The target is a DUF4376 domain-containing protein from Pseudomonas.

Target sequence: MIDFSQAVTKEMKAAATLELTRGQIAARRYDAETAGITVGGMFVDTGRDSQALITGAALSAFMDDTYVCNWKTPDGFIQLDGPTLISVSKAVRQHVQACFDRESELISALDARTFTEEMLKQGWPA

Starting minibinder, 80 residues: SNYGFEMSPRAFAELLARLVEALARSGDEELIRKVRRILYHDLELVRGNPELAAIIREQLRRLEAAIREARRQARRRGGQ

Predicted structure:
């Protein structure tokens, strides 16, 4: 006869383990999401604050064809025109989406019981 | 590295204020609502940064007023 107290405890531990693994996957996605990207040879900070600032600038460039923004390079500040800024914003969005797509793939693998710890280190966009 | 896109909170506030003014002048409710959704997402992105969050919240209030004005003008055209 199965002890119901032990069965409940095993189920709680299994659920806790799955939740911890989901947290690890989300933490890895956040690290990749915010690690920055290179667009046209220029580094772009993809931290959450920077994502918001870039979106605002791209929206402004879309609404005002005279908009330019300051961009810091090793040699000083330069001004980026609207089309370039919109392109940067698109690249940032594509990077963030790729990070969430990878997270979704790993969650699916976890649900299908094909997830391995090595998968946490692989497949993230650079 | 400190290279790349650089914008102070004050510059961001001025940029968003100009954006919202342009949207309000357009009277385009659909476009205004789309930008509102984007700014709500940005508000979540910056939840750890009170200064940026306050800037975005102020502009969201102005977008809400712009939506009400666009609806009022549409009623005048359709009802009068």
């Amino acid at each position: 006869m199965i002890d119901f107290s032990q069965a409940v405890t095993k189920e709680m531990k299994a659920a806790a383990t799955l939740e911890l693994t989901r947290g690890q996957i989300a933490a890895r996605r956040y690290d990749a999401e915010t690690a920055g990207i290179t667009v046209g040879g220029m580094f772009v900070d993809t931290g959450r604050d920077s994502q918001a600032l870039i979106t605002g600038a791209a929206l402004s460039a879309f609404m005002d064809d005279t908009y330019v923004c300051n961009w810091k390079t090793p040699d000083g500040f330069i001004q980026l025109d609207g089309p370039t800024l919109i392109s940067v914003s698109k690249a940032v969005r594509q990077h963030v989406q790729a990070c969430f797509d990878r997270e979704s793939e790993l969650i699916s693998a976890l649900d299908a019981r094909t997830f391995t710890e090595e998968m946490l280190k692989q497949g993230w966009p650079a | 590295s400190n290279y790349g896109f650089e914008m102070s909170p004050r510059a961001f506030a001025e940029l968003l204020a100009r954006l919202v003014e342009a949207l309000a002048r357009s009277g385009d409710e659909e476009l205004i609502r789309k930008v509102r959704r984007i700014l709500y997402h940005d508000l979540e992105l910056v939840r750890g940064n009170p200064e940026l969050a306050a800037i975005i919240r102020e502009q969201l209030r102005r977008l809400e007023a712009a939506i009400r004005e666009a609806r009022r003008q549409a009623r005048r055209r359709g009802g009068q």

Every structure and outcome here is a computer prediction, and none has been measured.

Our first template is the starting design, and the first candidate carries I38T. I38 sits in the binder's second helix, against target L59. The candidate scores about level with the template, so we keep isoleucine. Threonine still reaches L59, which suggests that a smaller branched side chain can serve here.

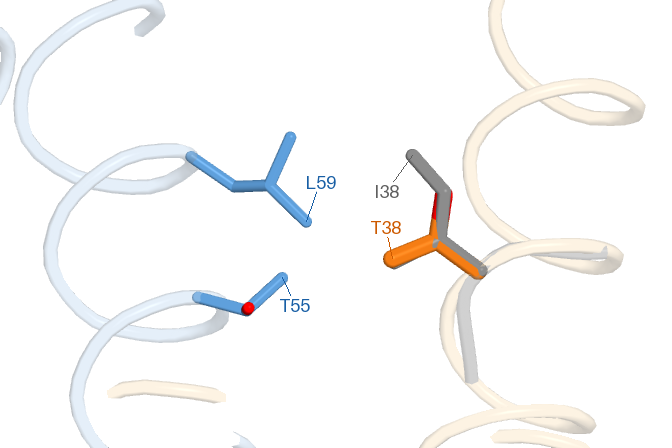
I38T near target T55 and L59, with the old side chain in gray, the new one in orange and target residues in blue. Throughout, dashed lines are the polar contacts of just the one model drawn; the discussion ignores those that don't recur across predictions.

Further along that helix, L45W replaces a leucine that rests on target R48, Q51 and A52. This is a far poorer predicted binder. Tryptophan keeps R48 and Q51, even adding a hydrogen bond to Q51, but loses A52. Its large, rigid ring probably cannot settle where leucine does.

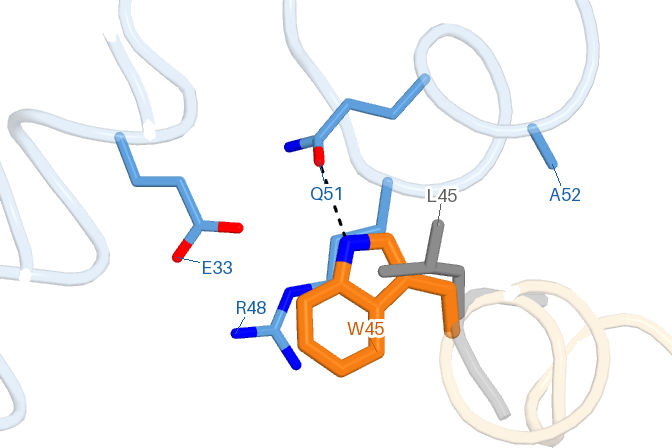
L45W with target E33, R48, Q51 and A52.

Now to the binder's first helix and L15R. The leucine lies across target G56, A57, S60 and Y67. The candidate comes out behind in the prediction. Arginine retains only Y67, and a long, charged chain is likely a poor cover for the shallow surface formed by those small target residues.

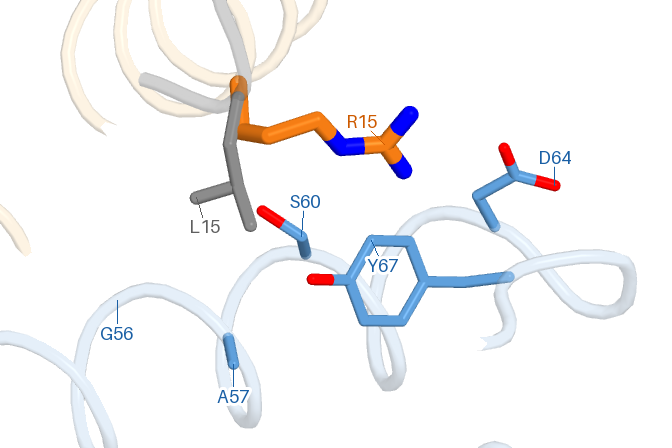
L15R with target G56, A57, S60, D64 and Y67.

L45S returns us to the binder leucine that meets target R48, Q51 and A52. It scores below the template. Serine touches only R48, presumably being too short to span the patch. Together with the tryptophan result, this points to a preference for a medium-sized hydrophobic side chain.

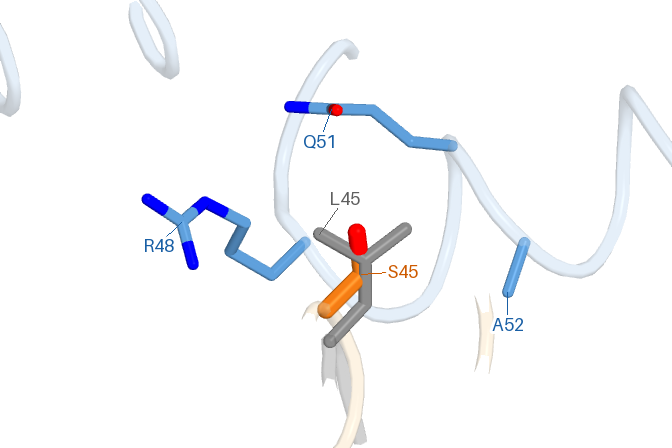
L45S beside target R48, Q51 and A52.

In the binder's third helix, L52Y changes a leucine in contact with target D49. The prediction puts it far behind. Tyrosine keeps D49 and adds target L53; elsewhere, binder V35 gains target L59, while binder N49 no longer rests against D49. The larger ring may displace its neighbours, and added contacts evidently need not mean a better design.

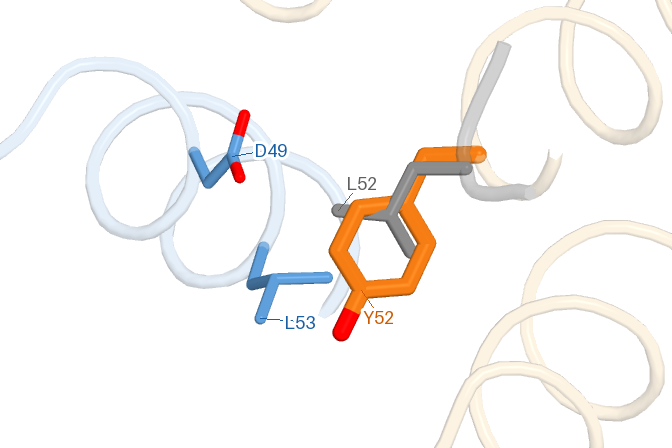
L52Y near target D49 and L53.

Next comes M7W, in the binder's N-terminal loop, where methionine leans on target L53. This candidate scores far below the template. Tryptophan also touches L53, so the contacts alone don't explain the drop. Perhaps flexible methionine adapts to a space that a bulky ring cannot.

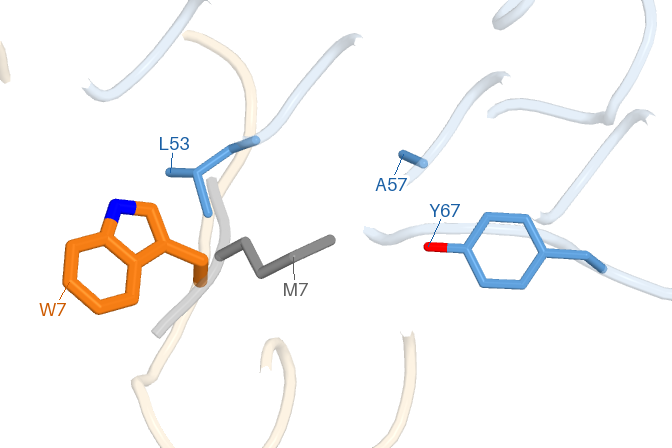
M7W with target L53, A57 and Y67.

R18I alters an arginine in the binder's first helix that only grazes target Y67. The result is a much poorer predicted binder. Isoleucine makes no consistent contact with the target, but so small a loss hardly accounts for so large an effect. Arginine may help the binder itself, since it favors a helix and tolerates water better than isoleucine does.

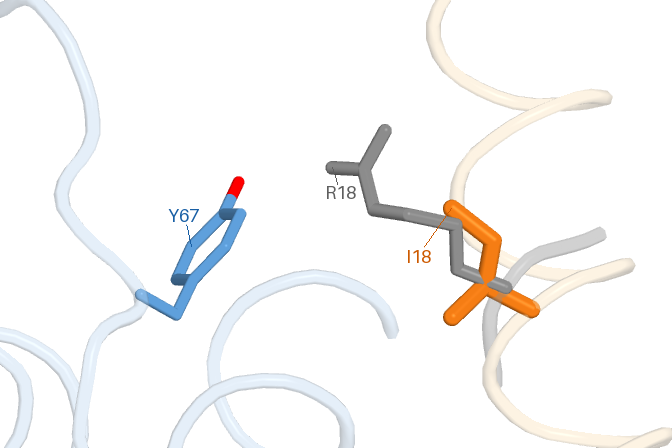
R18I next to target Y67.

Back in the N-terminal loop, E6D shortens a glutamate that lightly brushes target N70, K72 and F77. The prediction is essentially unchanged, and the starting design remains our template. Aspartate keeps faint contact with N70 and F77 but not K72, so the extra reach appears to matter little.

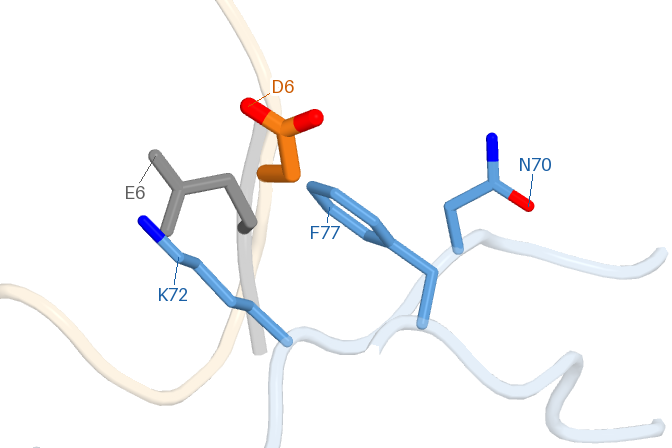
E6D with target N70, K72 and F77.

F12Y adds a hydroxyl to a ring in the binder's first helix that sits against target L53. The candidate scores above the template and takes its place, so Y12 is carried forward. Tyrosine has the same partner, L53, and no new contact explains the gain. Possibly the ring preserves the packing while the hydroxyl suits a partly exposed edge.

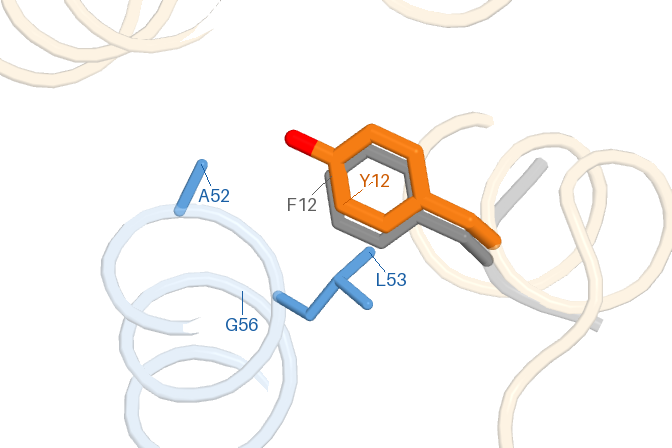
F12Y beside target A52, L53 and G56.

On this new template, N2D puts a negative charge near the binder's N-terminus, where asparagine has only glancing contact with target K72. It comes out about even and is not kept. Aspartate remains at the fringe of K72, apparently too loosely engaged for the opposite charges to help.

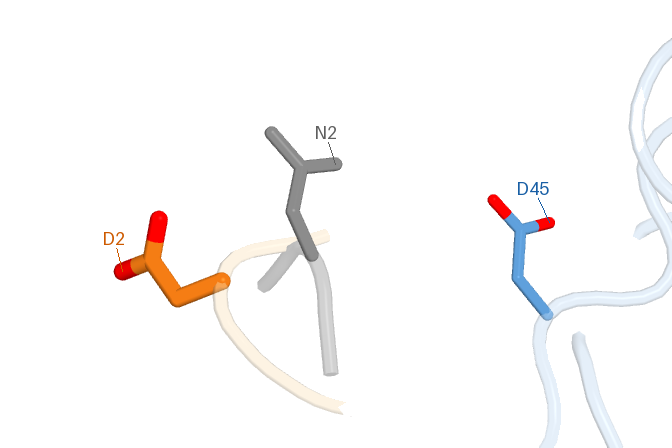
N2D shown with target D45.

Y12M exchanges the binder's new tyrosine, lying on target L53, for methionine. This comes out far behind in the prediction. Methionine still reaches L53, so the difference is probably in the quality of the fit. Phenylalanine and tyrosine both offer a broad, rigid face that a flexible chain lacks.

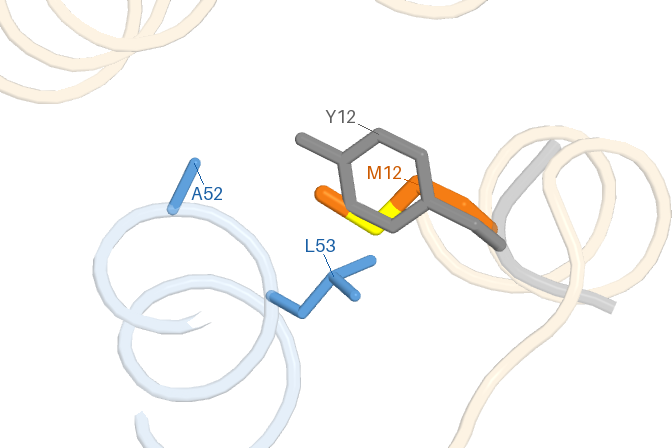
Y12M near target A52 and L53.

Now consider F5P. This phenylalanine in the binder's N-terminal loop contacts target L53, I54, A57, C69 and W71. The candidate is a better predicted binder and becomes the template, now carrying F5P+F12Y. Proline keeps L53, I54 and W71 but gives up A57 and C69, and binder L15 also loses A57.

The gains appear in the neighbouring residues. Binder Y3 now meets target F43 and forms a main-chain hydrogen bond with target D45, while binder E6 forms another with target N70. Proline restricts the backbone and takes up less room, so it plausibly lets the loop lie closer and pair with the target's backbone.

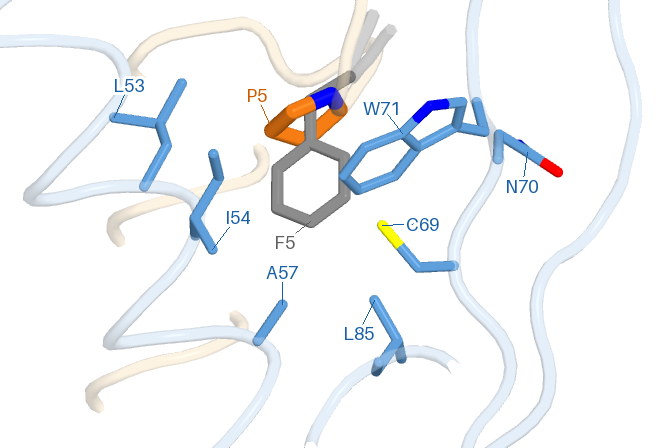
F5P among target L53, I54, A57, C69, N70, W71 and L85.

In this template, binder N2 lies against target D45 and hydrogen-bonds to it, and the next mutation is N2H. It scores about the same, so asparagine stays. Histidine preserves both interactions, which likely makes it an equivalent partner. A close approach between the positive charges of binder R47 and target R48 also disappears, without evident benefit.

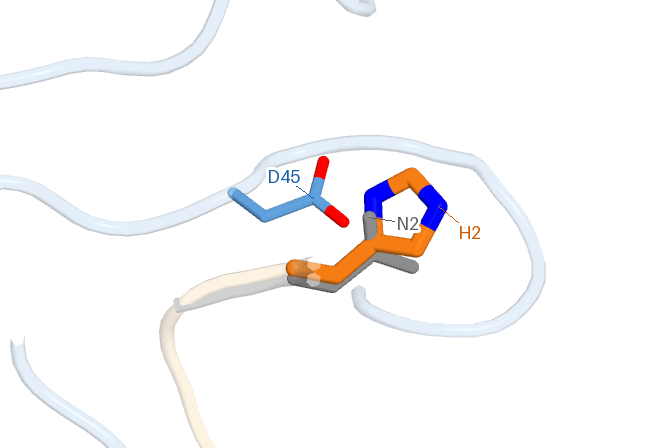
N2H beside target D45.

A22K lengthens an alanine in the binder's first helix that scarcely reaches target M63. The prediction shows no real change, and the template stands. Lysine lies along M63 and hydrogen-bonds to its backbone. That bond may earn little because water competes for it and a flexible chain must be held still.

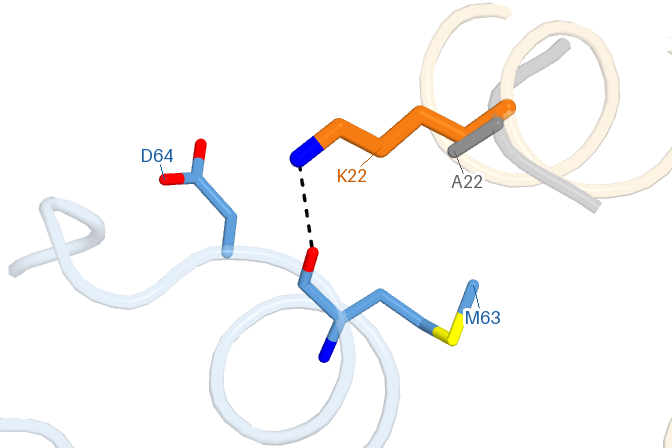
A22K with target M63 and D64.

D42N removes a charge from the binder's second helix, where aspartate currently contacts target A52 and T55. This is an equally good predicted binder, or nearly so, and we keep aspartate. Asparagine holds both contacts, suggesting that the negative charge is dispensable when the shape is similar.

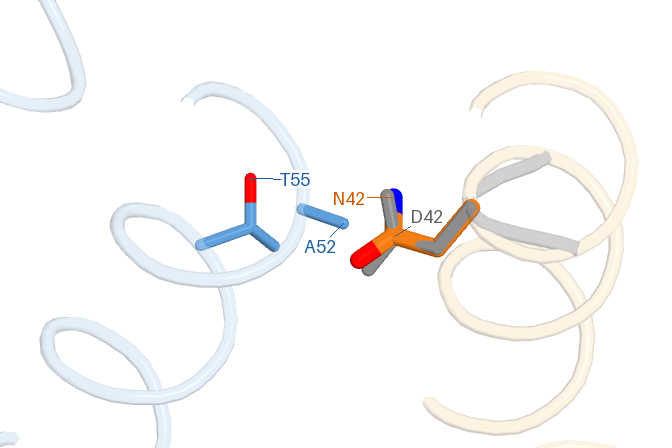
D42N near target A52 and T55.

E6S trims the binder glutamate that now rests on target N70 and F77 and shares a main-chain hydrogen bond with N70. It comes out level with the template and is set aside. Serine keeps all these interactions, and binder R47 again moves clear of target R48. Position 6 seems to work mainly through its backbone, consistent with its earlier tolerance of aspartate.

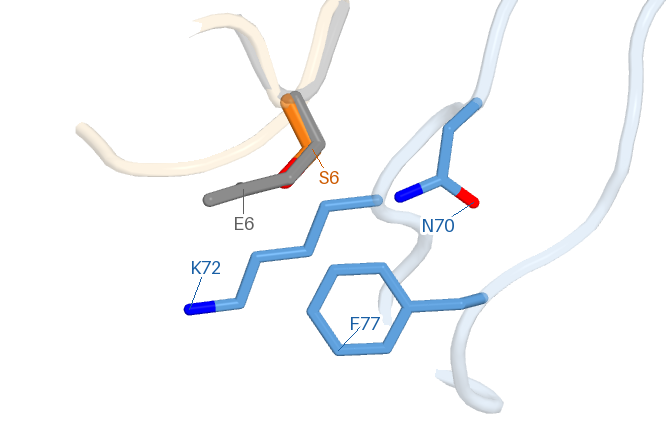
E6S with target N70, K72 and F77.

At the very tip of the binder, S1E replaces a serine in marginal contact with target K72. The candidate scores much like the template, which we retain. Glutamate does form a salt bridge with K72, but at a presumably mobile, water-exposed chain end, such a pair may be worth little.

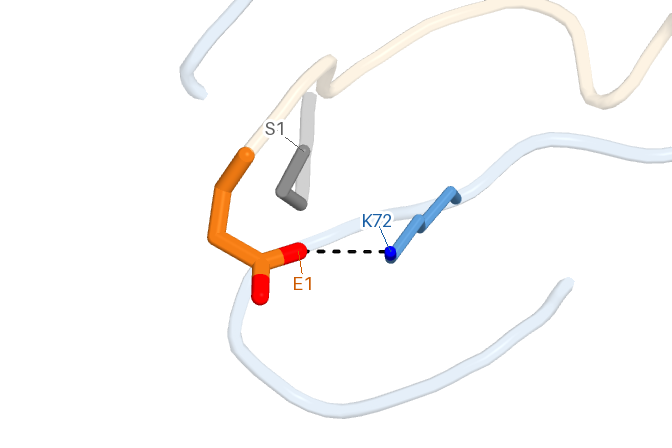
S1E next to target K72.

N2D now appears in the P5 background, where binder N2 touches and hydrogen-bonds to target D45. The prediction is again about even, and the mutation is not adopted. Aspartate leaves D45 and settles against target K72, making a salt bridge. It looks like a trade of one polar interaction for another of similar value.

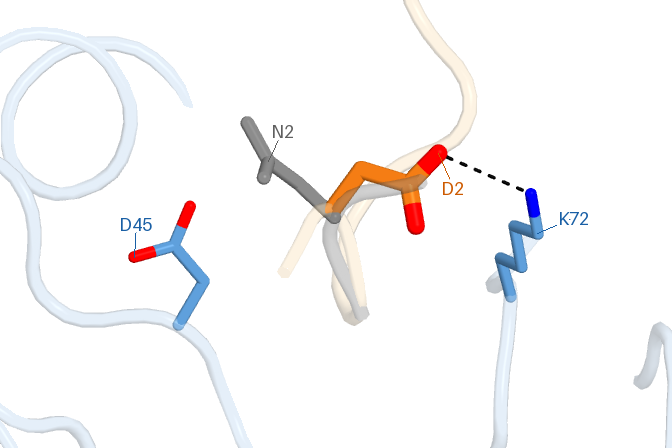
N2D with target D45 and K72.

The best design overall is therefore F5P+F12Y. It is a far better predicted binder than the starting design, and its interface is modelled with confidence.

Final sequence: SNYGPEMSPRAYAELLARLVEALARSGDEELIRKVRRILYHDLELVRGNPELAAIIREQLRRLEAAIREARRQARRRGGQ

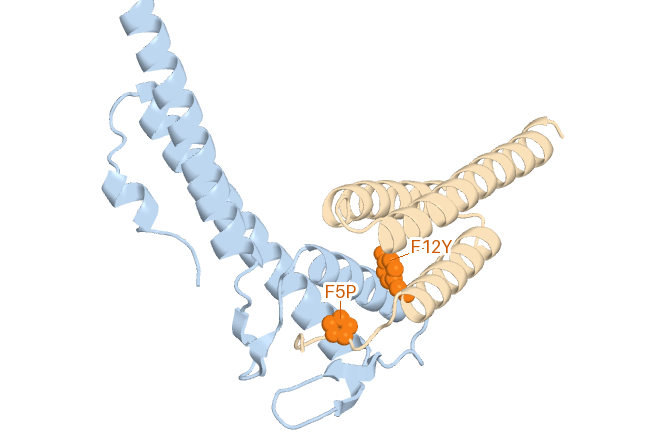
The whole final complex, with the target in pale blue, the binder in pale orange and the side chains changed by F5P+F12Y as orange spheres.

So what does this target want from a binder? The predictions favor an N-terminal loop that pairs backbone to backbone with it: binder Y3 with target D45, binder G4 with target K72, and binder E6 with target N70. Proline is preferred over phenylalanine at binder position 5, against target L53, I54 and W71. Around target L53, they also favor methionine over tryptophan at position 7, and an aromatic ring at position 12, with tyrosine the best of those tried.

Along the target's helix, the predictions favor leucine at binder position 15, over target G56 and S60, and at position 45, beside target R48 and Q51. Binder L19, L23, L31, V35 and I38 cover target L59 and M63 in the model, although only position 38 was varied, and it accepts threonine. Binder V46, N49 and L52 surround target D49, and binder R18 is worth keeping despite its slight contact.

The predictions argue against the bulky rings tried at binder positions 7, 45 and 52, and against serine at 45, arginine at 15, methionine at 12 and isoleucine at 18. They tolerate the polar substitutions tried at 1, 2, 6, 22 and 42, but an extra salt bridge or side-chain hydrogen bond at the rim brings no clear gain in predicted binding.